The target is protein GrpE from the DPANN group.

Target sequence: MTCNCEKKEDNQENCMCEEKHEYLDDLKRLQAEFENFIKRSEKEKKYYIEYGVCEFMGKLVDLFDDLDRAMKIVRETGSGEMVQGLEMVYNNFKEILEKEGVKEIVANGCLLDPNLHEVLEVIEGKENYIIEELQKGYMFKDRLLRTAKVRVGKGENNEL

Starting binder: MSRRRSLSGLSPEELVRKGSRFLSALRRALRFVRNPDPDGEDYEAILSFGYDEVRDAASELRFR

A model of the two together, with the target as the first chain:
Amino acid sequence: MTCNCEKKEDNQENCMCEEKHEYLDDLKRLQAEFENFIKRSEKEKKYYIEYGVCEFMGKLVDLFDDLDRAMKIVRETGSGEMVQGLEMVYNNFKEILEKEGVKEIVANGCLLDPNLHEVLEVIEGKENYIIEELQKGYMFKDRLLRTAKVRVGKGENNEL
Amino acid sequence: MSRRRSLSGLSPEELVRKGSRFLSALRRALRFVRNPDPDGEDYEAILSFGYDEVRDAASELRFR
Repeated sequence: MTCNCEKKEDNQENCMCEEKHEYLDDLKRLQAEFENFIKRSEKEKKYYIEYGVCEFMGKLVDLFDDLDRAMKIVRETGSGEMVQGLEMVYNNFKEILEKEGVKEIVANGCLLDPNLHEVLEVIEGKENYIIEELQKGYMFKDRLLRTAKVRVGKGENNEL
Repeated sequence: MSRRRSLSGLSPEELVRKGSRFLSALRRALRFVRNPDPDGEDYEAILSFGYDEVRDAASELRFR
């Protein structure tokens, strides 16, 4: 606890030298701690923003679903000029999402992967293979935004 | 005329104009969300405002 210098009397400069070395070591330690704190704080801020961007992208893909549905209707019932106009919006929106790192999860013809796909129904078809995609799923960079909703095959010998 | 908004009320020229405005709003919101003001605004409010702006522009296209 205490600096127990039973003084040998003849050298106060040695005591000051030891004290000075203590201060220098403390300053180096504090500097390192501060640098580590700054690095940690920057890393935490980066993660917070990336999480928020991911949440925002999730809302955008939900909106993209609505546009995709509207495109199907307009292609069946709209004029050629209306189709062209809405296709411009659709293609540009899709391109923006792709440039941000949004990717569609591949589902049709794939083996079921529970990390990427969600089974809504089991129907006739090759066992554990995706037979039909009911709703598109998306990734944002390395993170799952939402699963693809699918129908999976039950196989010939698979009894419900 | 219609209380439910649909594409049936837009001319092709209106669709292109409103579509361009929607795409601009989308690009602007993405920049805002990705580069928040460093002065410490509530980021949750930034996300909500950015999405509301995009949704409002999309409603003019009547696909939502």

Every structure and every change in binding described here is a computed prediction rather than a measurement.

## Trial 1: L30I

Does L30I raise affinity, lower it or leave it unchanged? It is predicted to lower it sharply, so the starting design remains the parent, the best design so far. L30, in the binder's first helix, rests against the target's F56, M57 and E100. With isoleucine, no reliable complex emerges. The two side chains are the same size, but isoleucine branches next to the backbone, which suggests that shape matters here.

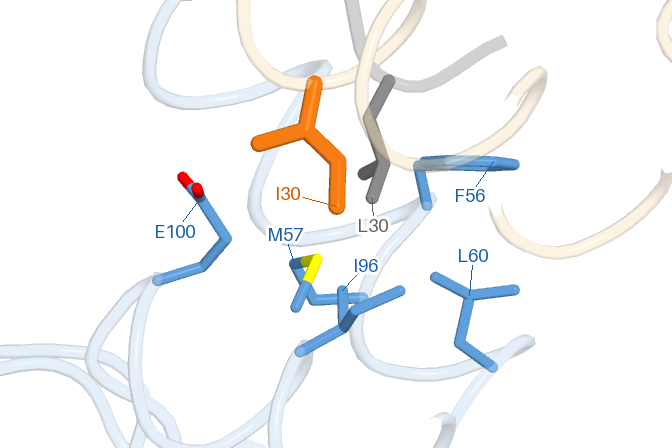
L30I beside target residues F56, M57, L60, I96 and E100, with the old side chain gray, the new one orange and the target's residues blue. Each close-up shows one of several predicted models, with close polar atoms joined by dashes; the text follows the consensus of the predictions, so the two can differ.

## Trial 2: F22I

Might F22I be expected to bind more poorly? Yes, much more poorly. The binder's F22, also in the first helix, lies against V89 and F93 of the target, and the variant has no dependable placement. Isoleucine is still hydrophobic, but probably cannot cover that surface as a broad, flat ring does.

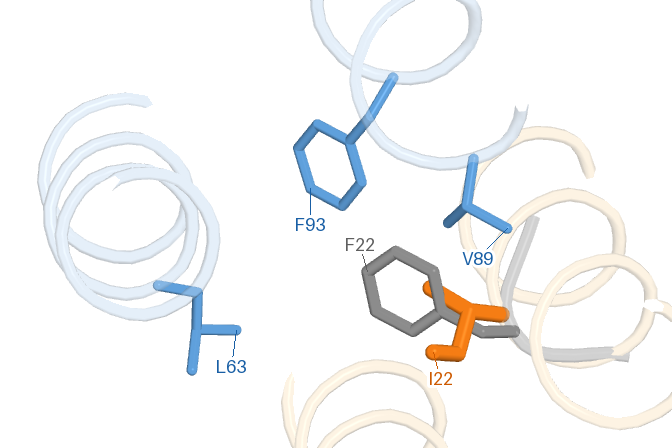
F22I with the target's L63, V89 and F93.

## Trial 3: F63M

How does F63M fare against the parent? Far worse, by prediction. F63 sits in the binder's C-terminal tail and touches the target's D66 and L67. With methionine, the binder's position becomes uncertain. A flexible side chain on an already flexible tail may be too costly to hold still.

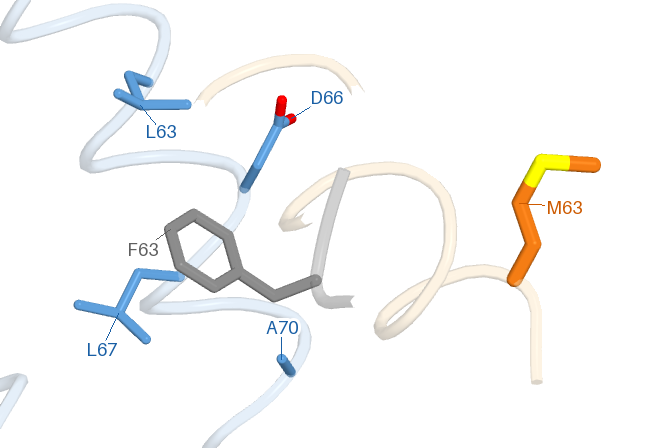
F63M, laid onto the parent's pose, with the target's L63, D66, L67 and A70.

## Trial 4: L23P

Is L23P affinity-enhancing, affinity-reducing or neutral? Strongly affinity-reducing, as modelled. The binder's L23 meets the target's N92 and F93, while the proline variant yields no trustworthy complex. Proline lacks the backbone NH that a helix needs for hydrogen bonding, so it probably distorts the first helix as well as removing leucine's contacts.

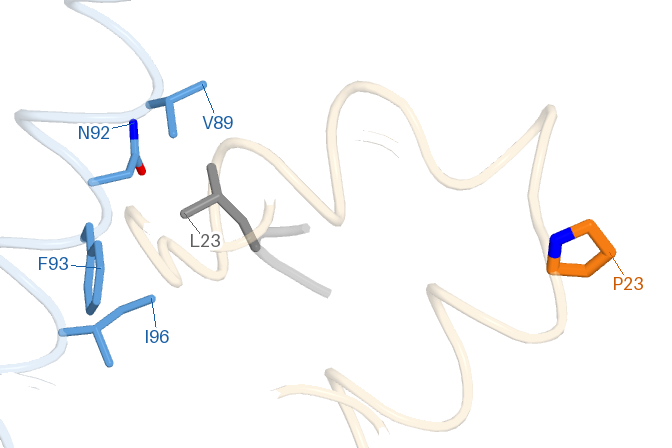
L23P, placed on the parent's pose, near the target's V89, N92, F93 and I96.

## Trial 5: V33L

Should we expect weaker binding from V33L? Yes, far weaker binding is predicted. V33, late in the binder's first helix, nestles against the target's V53 and F56. Leucine leaves the docking unresolved. It adds only one carbon but reaches farther, which may be too much for a close fit.

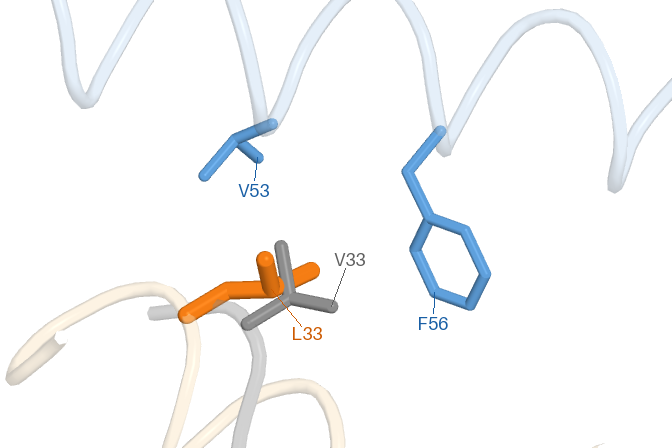
V33L next to V53 and F56 of the target.

## Trial 6: R27F

How does R27F compare with the parent? Its predicted binding is much worse. R27, in the binder's first helix, leans on the target's I96. Phenylalanine might seem a natural partner for isoleucine, yet no convincing complex forms. Arginine can offer its hydrocarbon stem while keeping its charged tip in water, an arrangement a rigid ring presumably cannot copy.

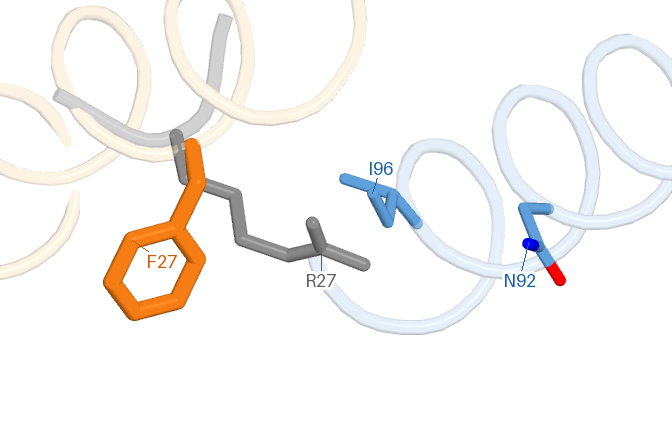
R27F with the target's N92 and I96.

## Trial 7: L10I

Which way does L10I move affinity, if at all? Steeply down, in the prediction. L10, in the loop before the binder's first helix, only grazes the target's M82, yet with isoleucine the binder has no clear placement. So slight a contact does not explain so large a loss.

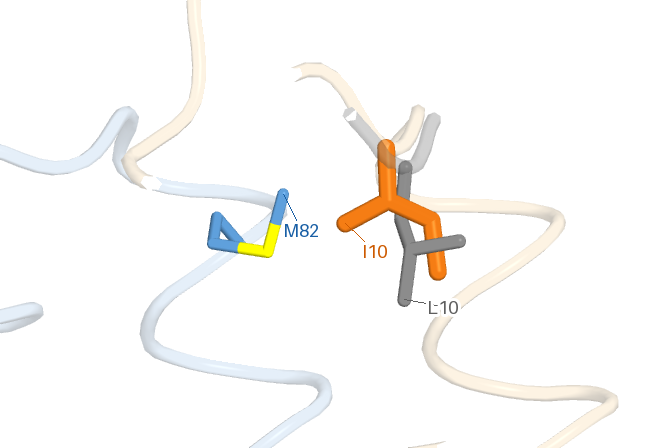
L10I near the target's M82.

## Trial 8: R34E

Is R34E likely to bind more poorly than the parent? Yes, much poorer binding is expected. R34, at the end of the binder's first helix, lies against the target's E100 and forms a salt bridge with it. The glutamate variant gives no reliable arrangement, plausibly because an attraction has become a repulsion between two acids.

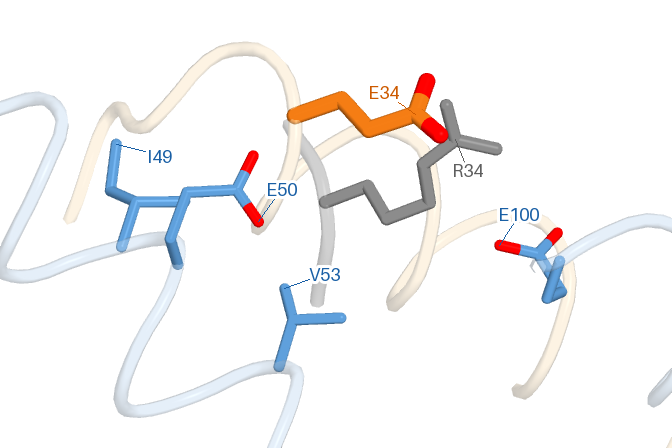
R34E, overlaid on the parent's pose, with the target's I49, E50, V53 and E100.

## Trial 9: L15Y

How does L15Y measure up to the parent? It is predicted to fare far worse. L15, early in the binder's first helix, fits against the target's M82, G85 and L86. With tyrosine, the model cannot settle on a complex. Glycine lets a partner come close to the target's backbone, and a large ring with a polar tip may not fit that space.

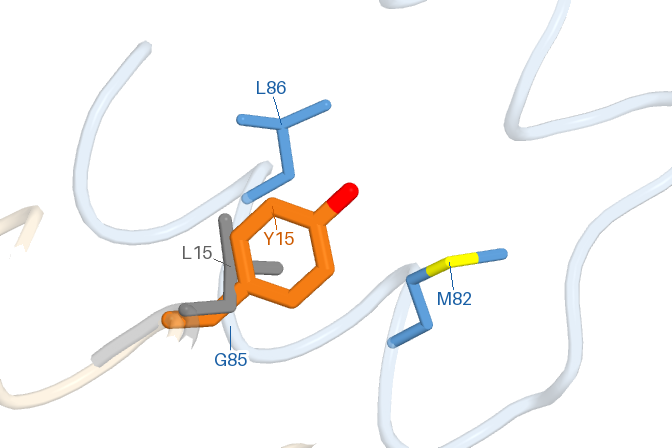
L15Y against the target's M82, G85 and L86.

## Trial 10: A58F

Does A58F enhance affinity, reduce it or make no difference? It is predicted to enhance it, and this variant becomes the parent. A58, in the binder's second helix, touches only the target's L63. Phenylalanine keeps that contact and extends to D66 and L67, apparently covering surface that a methyl group cannot reach. The binder's tail adjusts too: its F63 leaves the target's D66 and now rests on L67, A70 and L86.

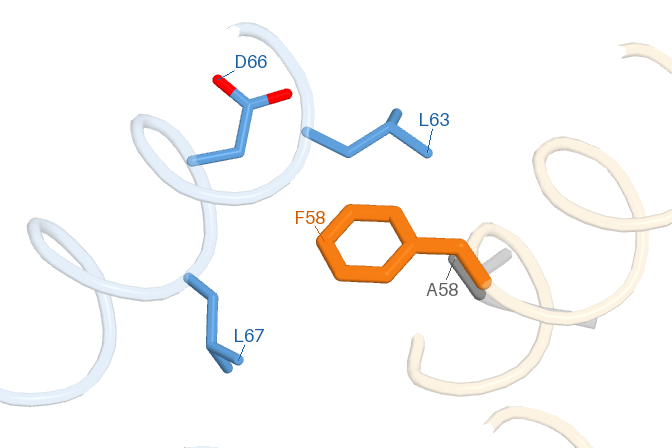
A58F with the target's L63, D66 and L67.

## Trial 11: F22Y

Might F22Y bind less well than the new parent? Yes, far less well, according to the prediction. The binder's F22 still lies on the target's V89 and F93, and adding a hydroxyl leaves no credible complex. Since isoleucine also does badly, the site seems to favor a ring that is entirely nonpolar. The hydroxyl may be crowded, or buried without a hydrogen-bonding partner.

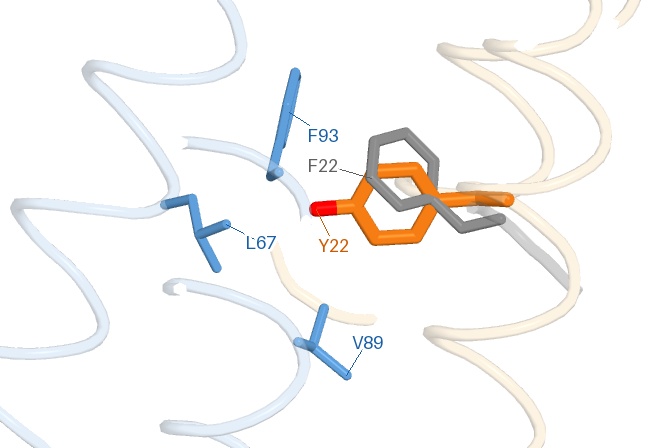
F22Y among the target's L67, V89 and F93.

## Trial 12: F63Y

How does F63Y fare beside the parent? Much worse, as computed. In the binder's tail, F63 contacts the target's L67, A70 and L86, all nonpolar. With tyrosine, the binding arrangement is uncertain. That patch probably offers a hydroxyl little to make up for the water it would give up.

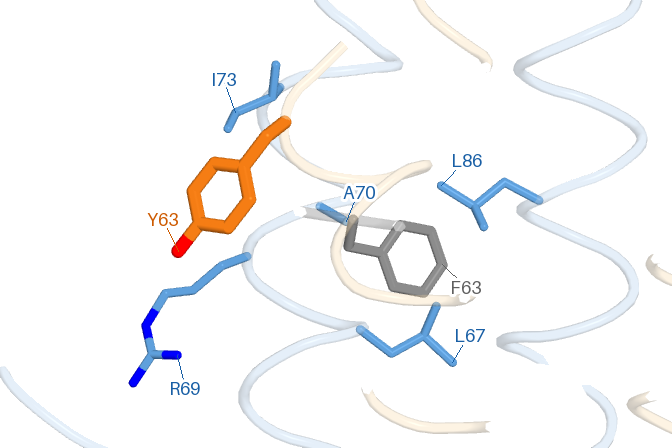
F63Y, laid onto the parent's pose, with the target's L67, R69, A70, I73 and L86.

## Trial 13: R34E

With F58 in the binder, is R34E affinity-enhancing, affinity-reducing or neutral? The prediction is again strongly affinity-reducing. In this parent, the binder's R34 touches the target's V53 and pairs with E100, but also sits near the like-charged K141. Glutamate could in principle relieve that repulsion, yet no dependable complex appears. The pairing with E100 seems to matter more.

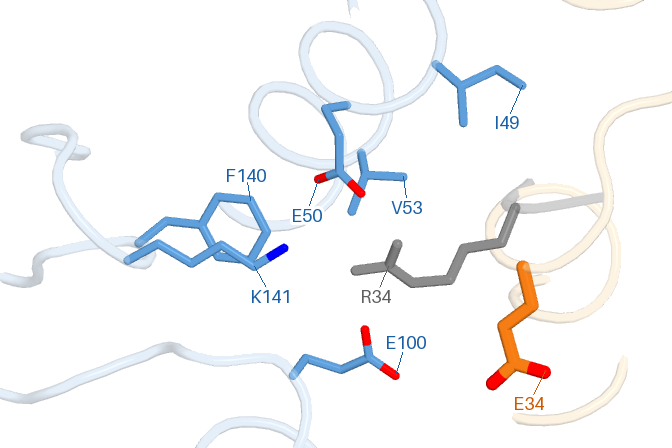
R34E, set on the parent's pose, with the target's I49, E50, V53, E100, F140 and K141.

## Trial 14: F22K

Would F22K be expected to weaken binding? Yes, severely. Lysine puts a charge where the binder's ring meets the target's V89 and F93, and the variant finds no secure placement. Burying a charge is costly, and the result fits the earlier inference that this site prefers a flat, nonpolar side chain.

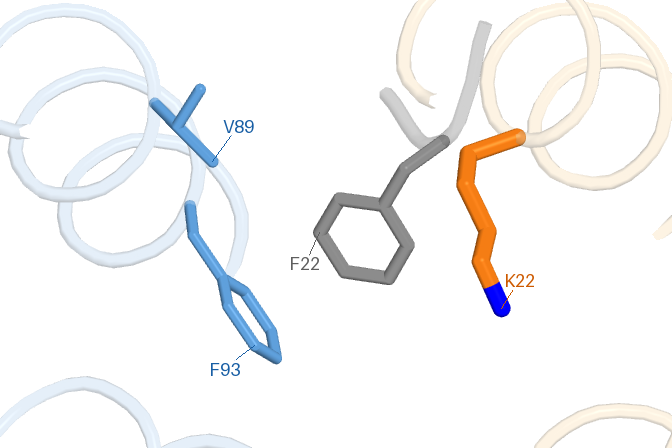
F22K, superimposed on the parent's pose, beside the target's V89 and F93.

## Trial 15: F58I

Briefly, how does F58I do against the parent? It is predicted to do far worse. The binder's F58 spans the target's L63, D66 and L67, whereas isoleucine produces no trustworthy complex. Shorter and branched near the backbone, it probably cannot stretch across the same patch.

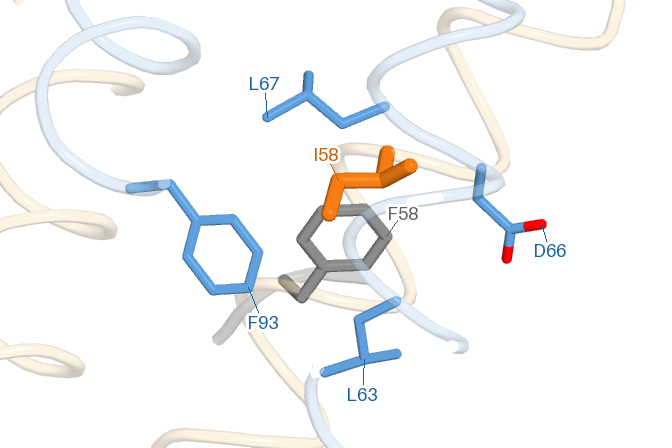
F58I, laid onto the parent's pose, with the target's L63, D66, L67 and F93.

## Trial 16: L15A

Does L15A strengthen, weaken or preserve affinity? It weakens predicted affinity greatly. Where the binder's L15 meets the target's M82, G85 and L86, alanine just brushes L86, and the whole binder shifts. Its V16 moves onto the target's G85 and L86, and its F22 trades the target's V89 for L63. The binder's P12 and V33 also lose the target's E81 and F56, respectively. With tyrosine doing badly too, position 15 appears to need a medium-sized hydrophobic side chain to keep the helix in register.

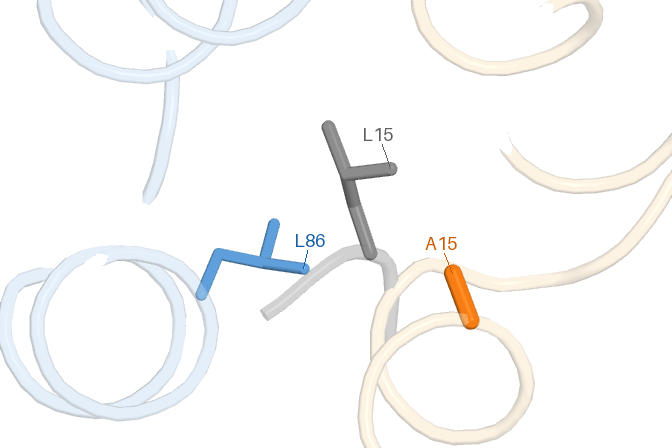
L15A and the target's L86, with the old binder laid onto the new pose.

## Trial 17: F58M

Might F58M bind the target more poorly? Yes, the predicted drop is large. Methionine is longer than isoleucine, but when it replaces the binder's ring over the target's L63, D66 and L67, the complex is again unresolved. Of the four residues seen here, phenylalanine does best, suggesting that breadth and rigidity count alongside reach.

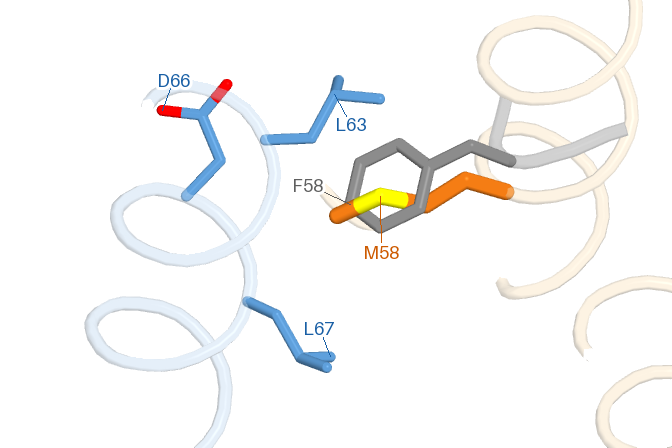
F58M alongside the target's L63, D66 and L67.

## Trial 18: F63V

How does F63V compare with the parent? It is predicted to fare better, and it becomes the new parent. The binder's F63 contacts the target's L67, A70 and L86. Valine keeps A70, gives up both leucines and picks up D66, while the binder's L7 gains a contact with the target's M82.

The contacts alone do not clearly explain the gain. With the binder's F58 already covering the target's L67, a compact nonpolar residue may fit more easily than a second ring. That would agree with the poor showing of the larger tyrosine, though methionine was tested only before F58 arrived.

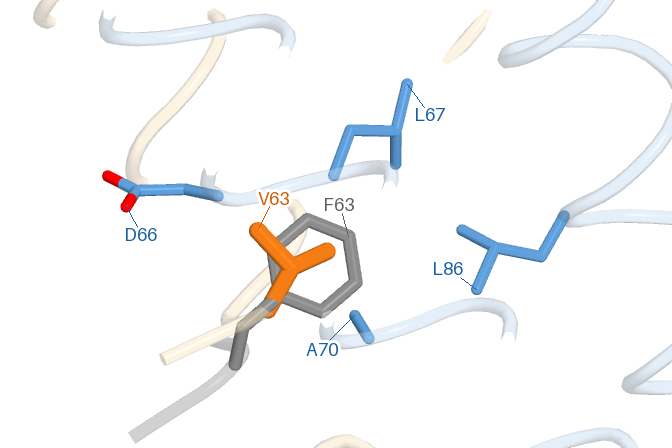
F63V with the target's D66, L67, A70 and L86.

## Trial 19: L7I

Is L7I affinity-enhancing, affinity-reducing or neutral? It is computed to be strongly affinity-reducing, so the parent stays. L7, in the binder's N-terminal loop, rests on the target's M82, and with isoleucine there is no convincing placement. Moving the branch toward the backbone may disturb that contact or the loop's shape.

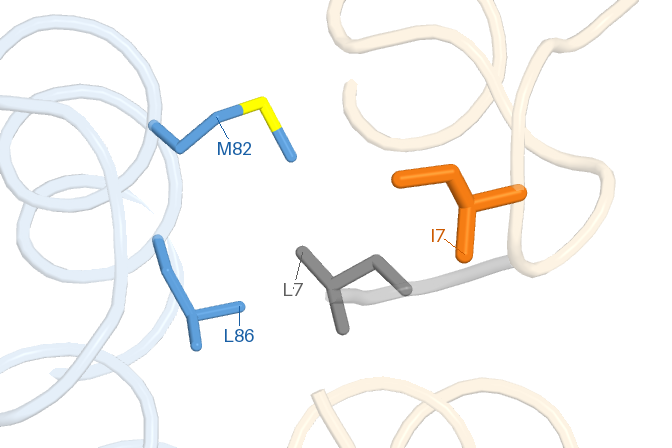
L7I, overlaid on the parent's pose, near the target's M82 and L86.

## What this target wants from a binder

The best design overall carries A58F/F63V. It is predicted to bind far better than the starting design, and its interface is modelled with confidence.

Final binder: MSRRRSLSGLSPEELVRKGSRFLSALRRALRFVRNPDPDGEDYEAILSFGYDEVRDAFSELRVR

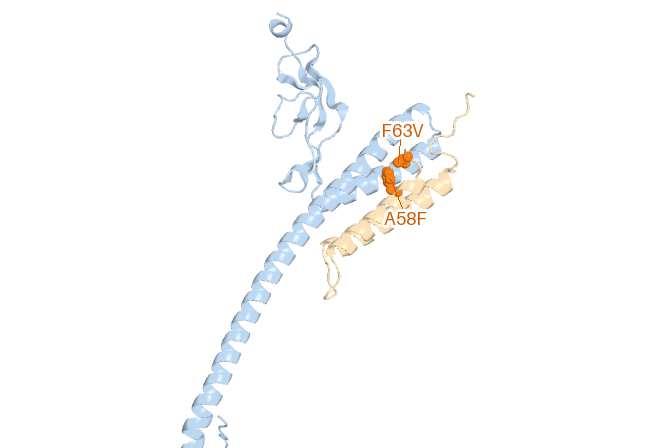
The whole final complex, with the target pale blue, the binder pale orange and the side chains that differ from the start as orange spheres.

The predictions favor a closely fitted row of hydrophobic side chains along the binder's first helix. That means leucine at 15 against the target's M82, G85 and L86, phenylalanine at 22 against V89 and F93, leucine at 23 against N92 and F93, leucine at 30 against F56 and E100, and valine at 33 against V53 and F56. They also favor arginine at 27, beside the target's I96, and at 34, paired with its E100. In the N-terminal loop, leucine is preferred to isoleucine at both 7 and 10.

At the binder's other end, the favored combination is a broad ring at 58, across the target's L63, D66 and L67, with a compact valine at 63, by D66 and A70. The binder's L26, Y43, L47 and Y51 also line the interface, but no trial tests their preferences.

The predictions argue against hydroxyls or charges on the nonpolar patches, proline within the first helix, an acid facing the target's E100, and shrinking or enlarging the binder's L15. Above all, they suggest that hydrophobic residues are not interchangeable on this surface: even leucine to isoleucine brings a large predicted loss wherever it is tried.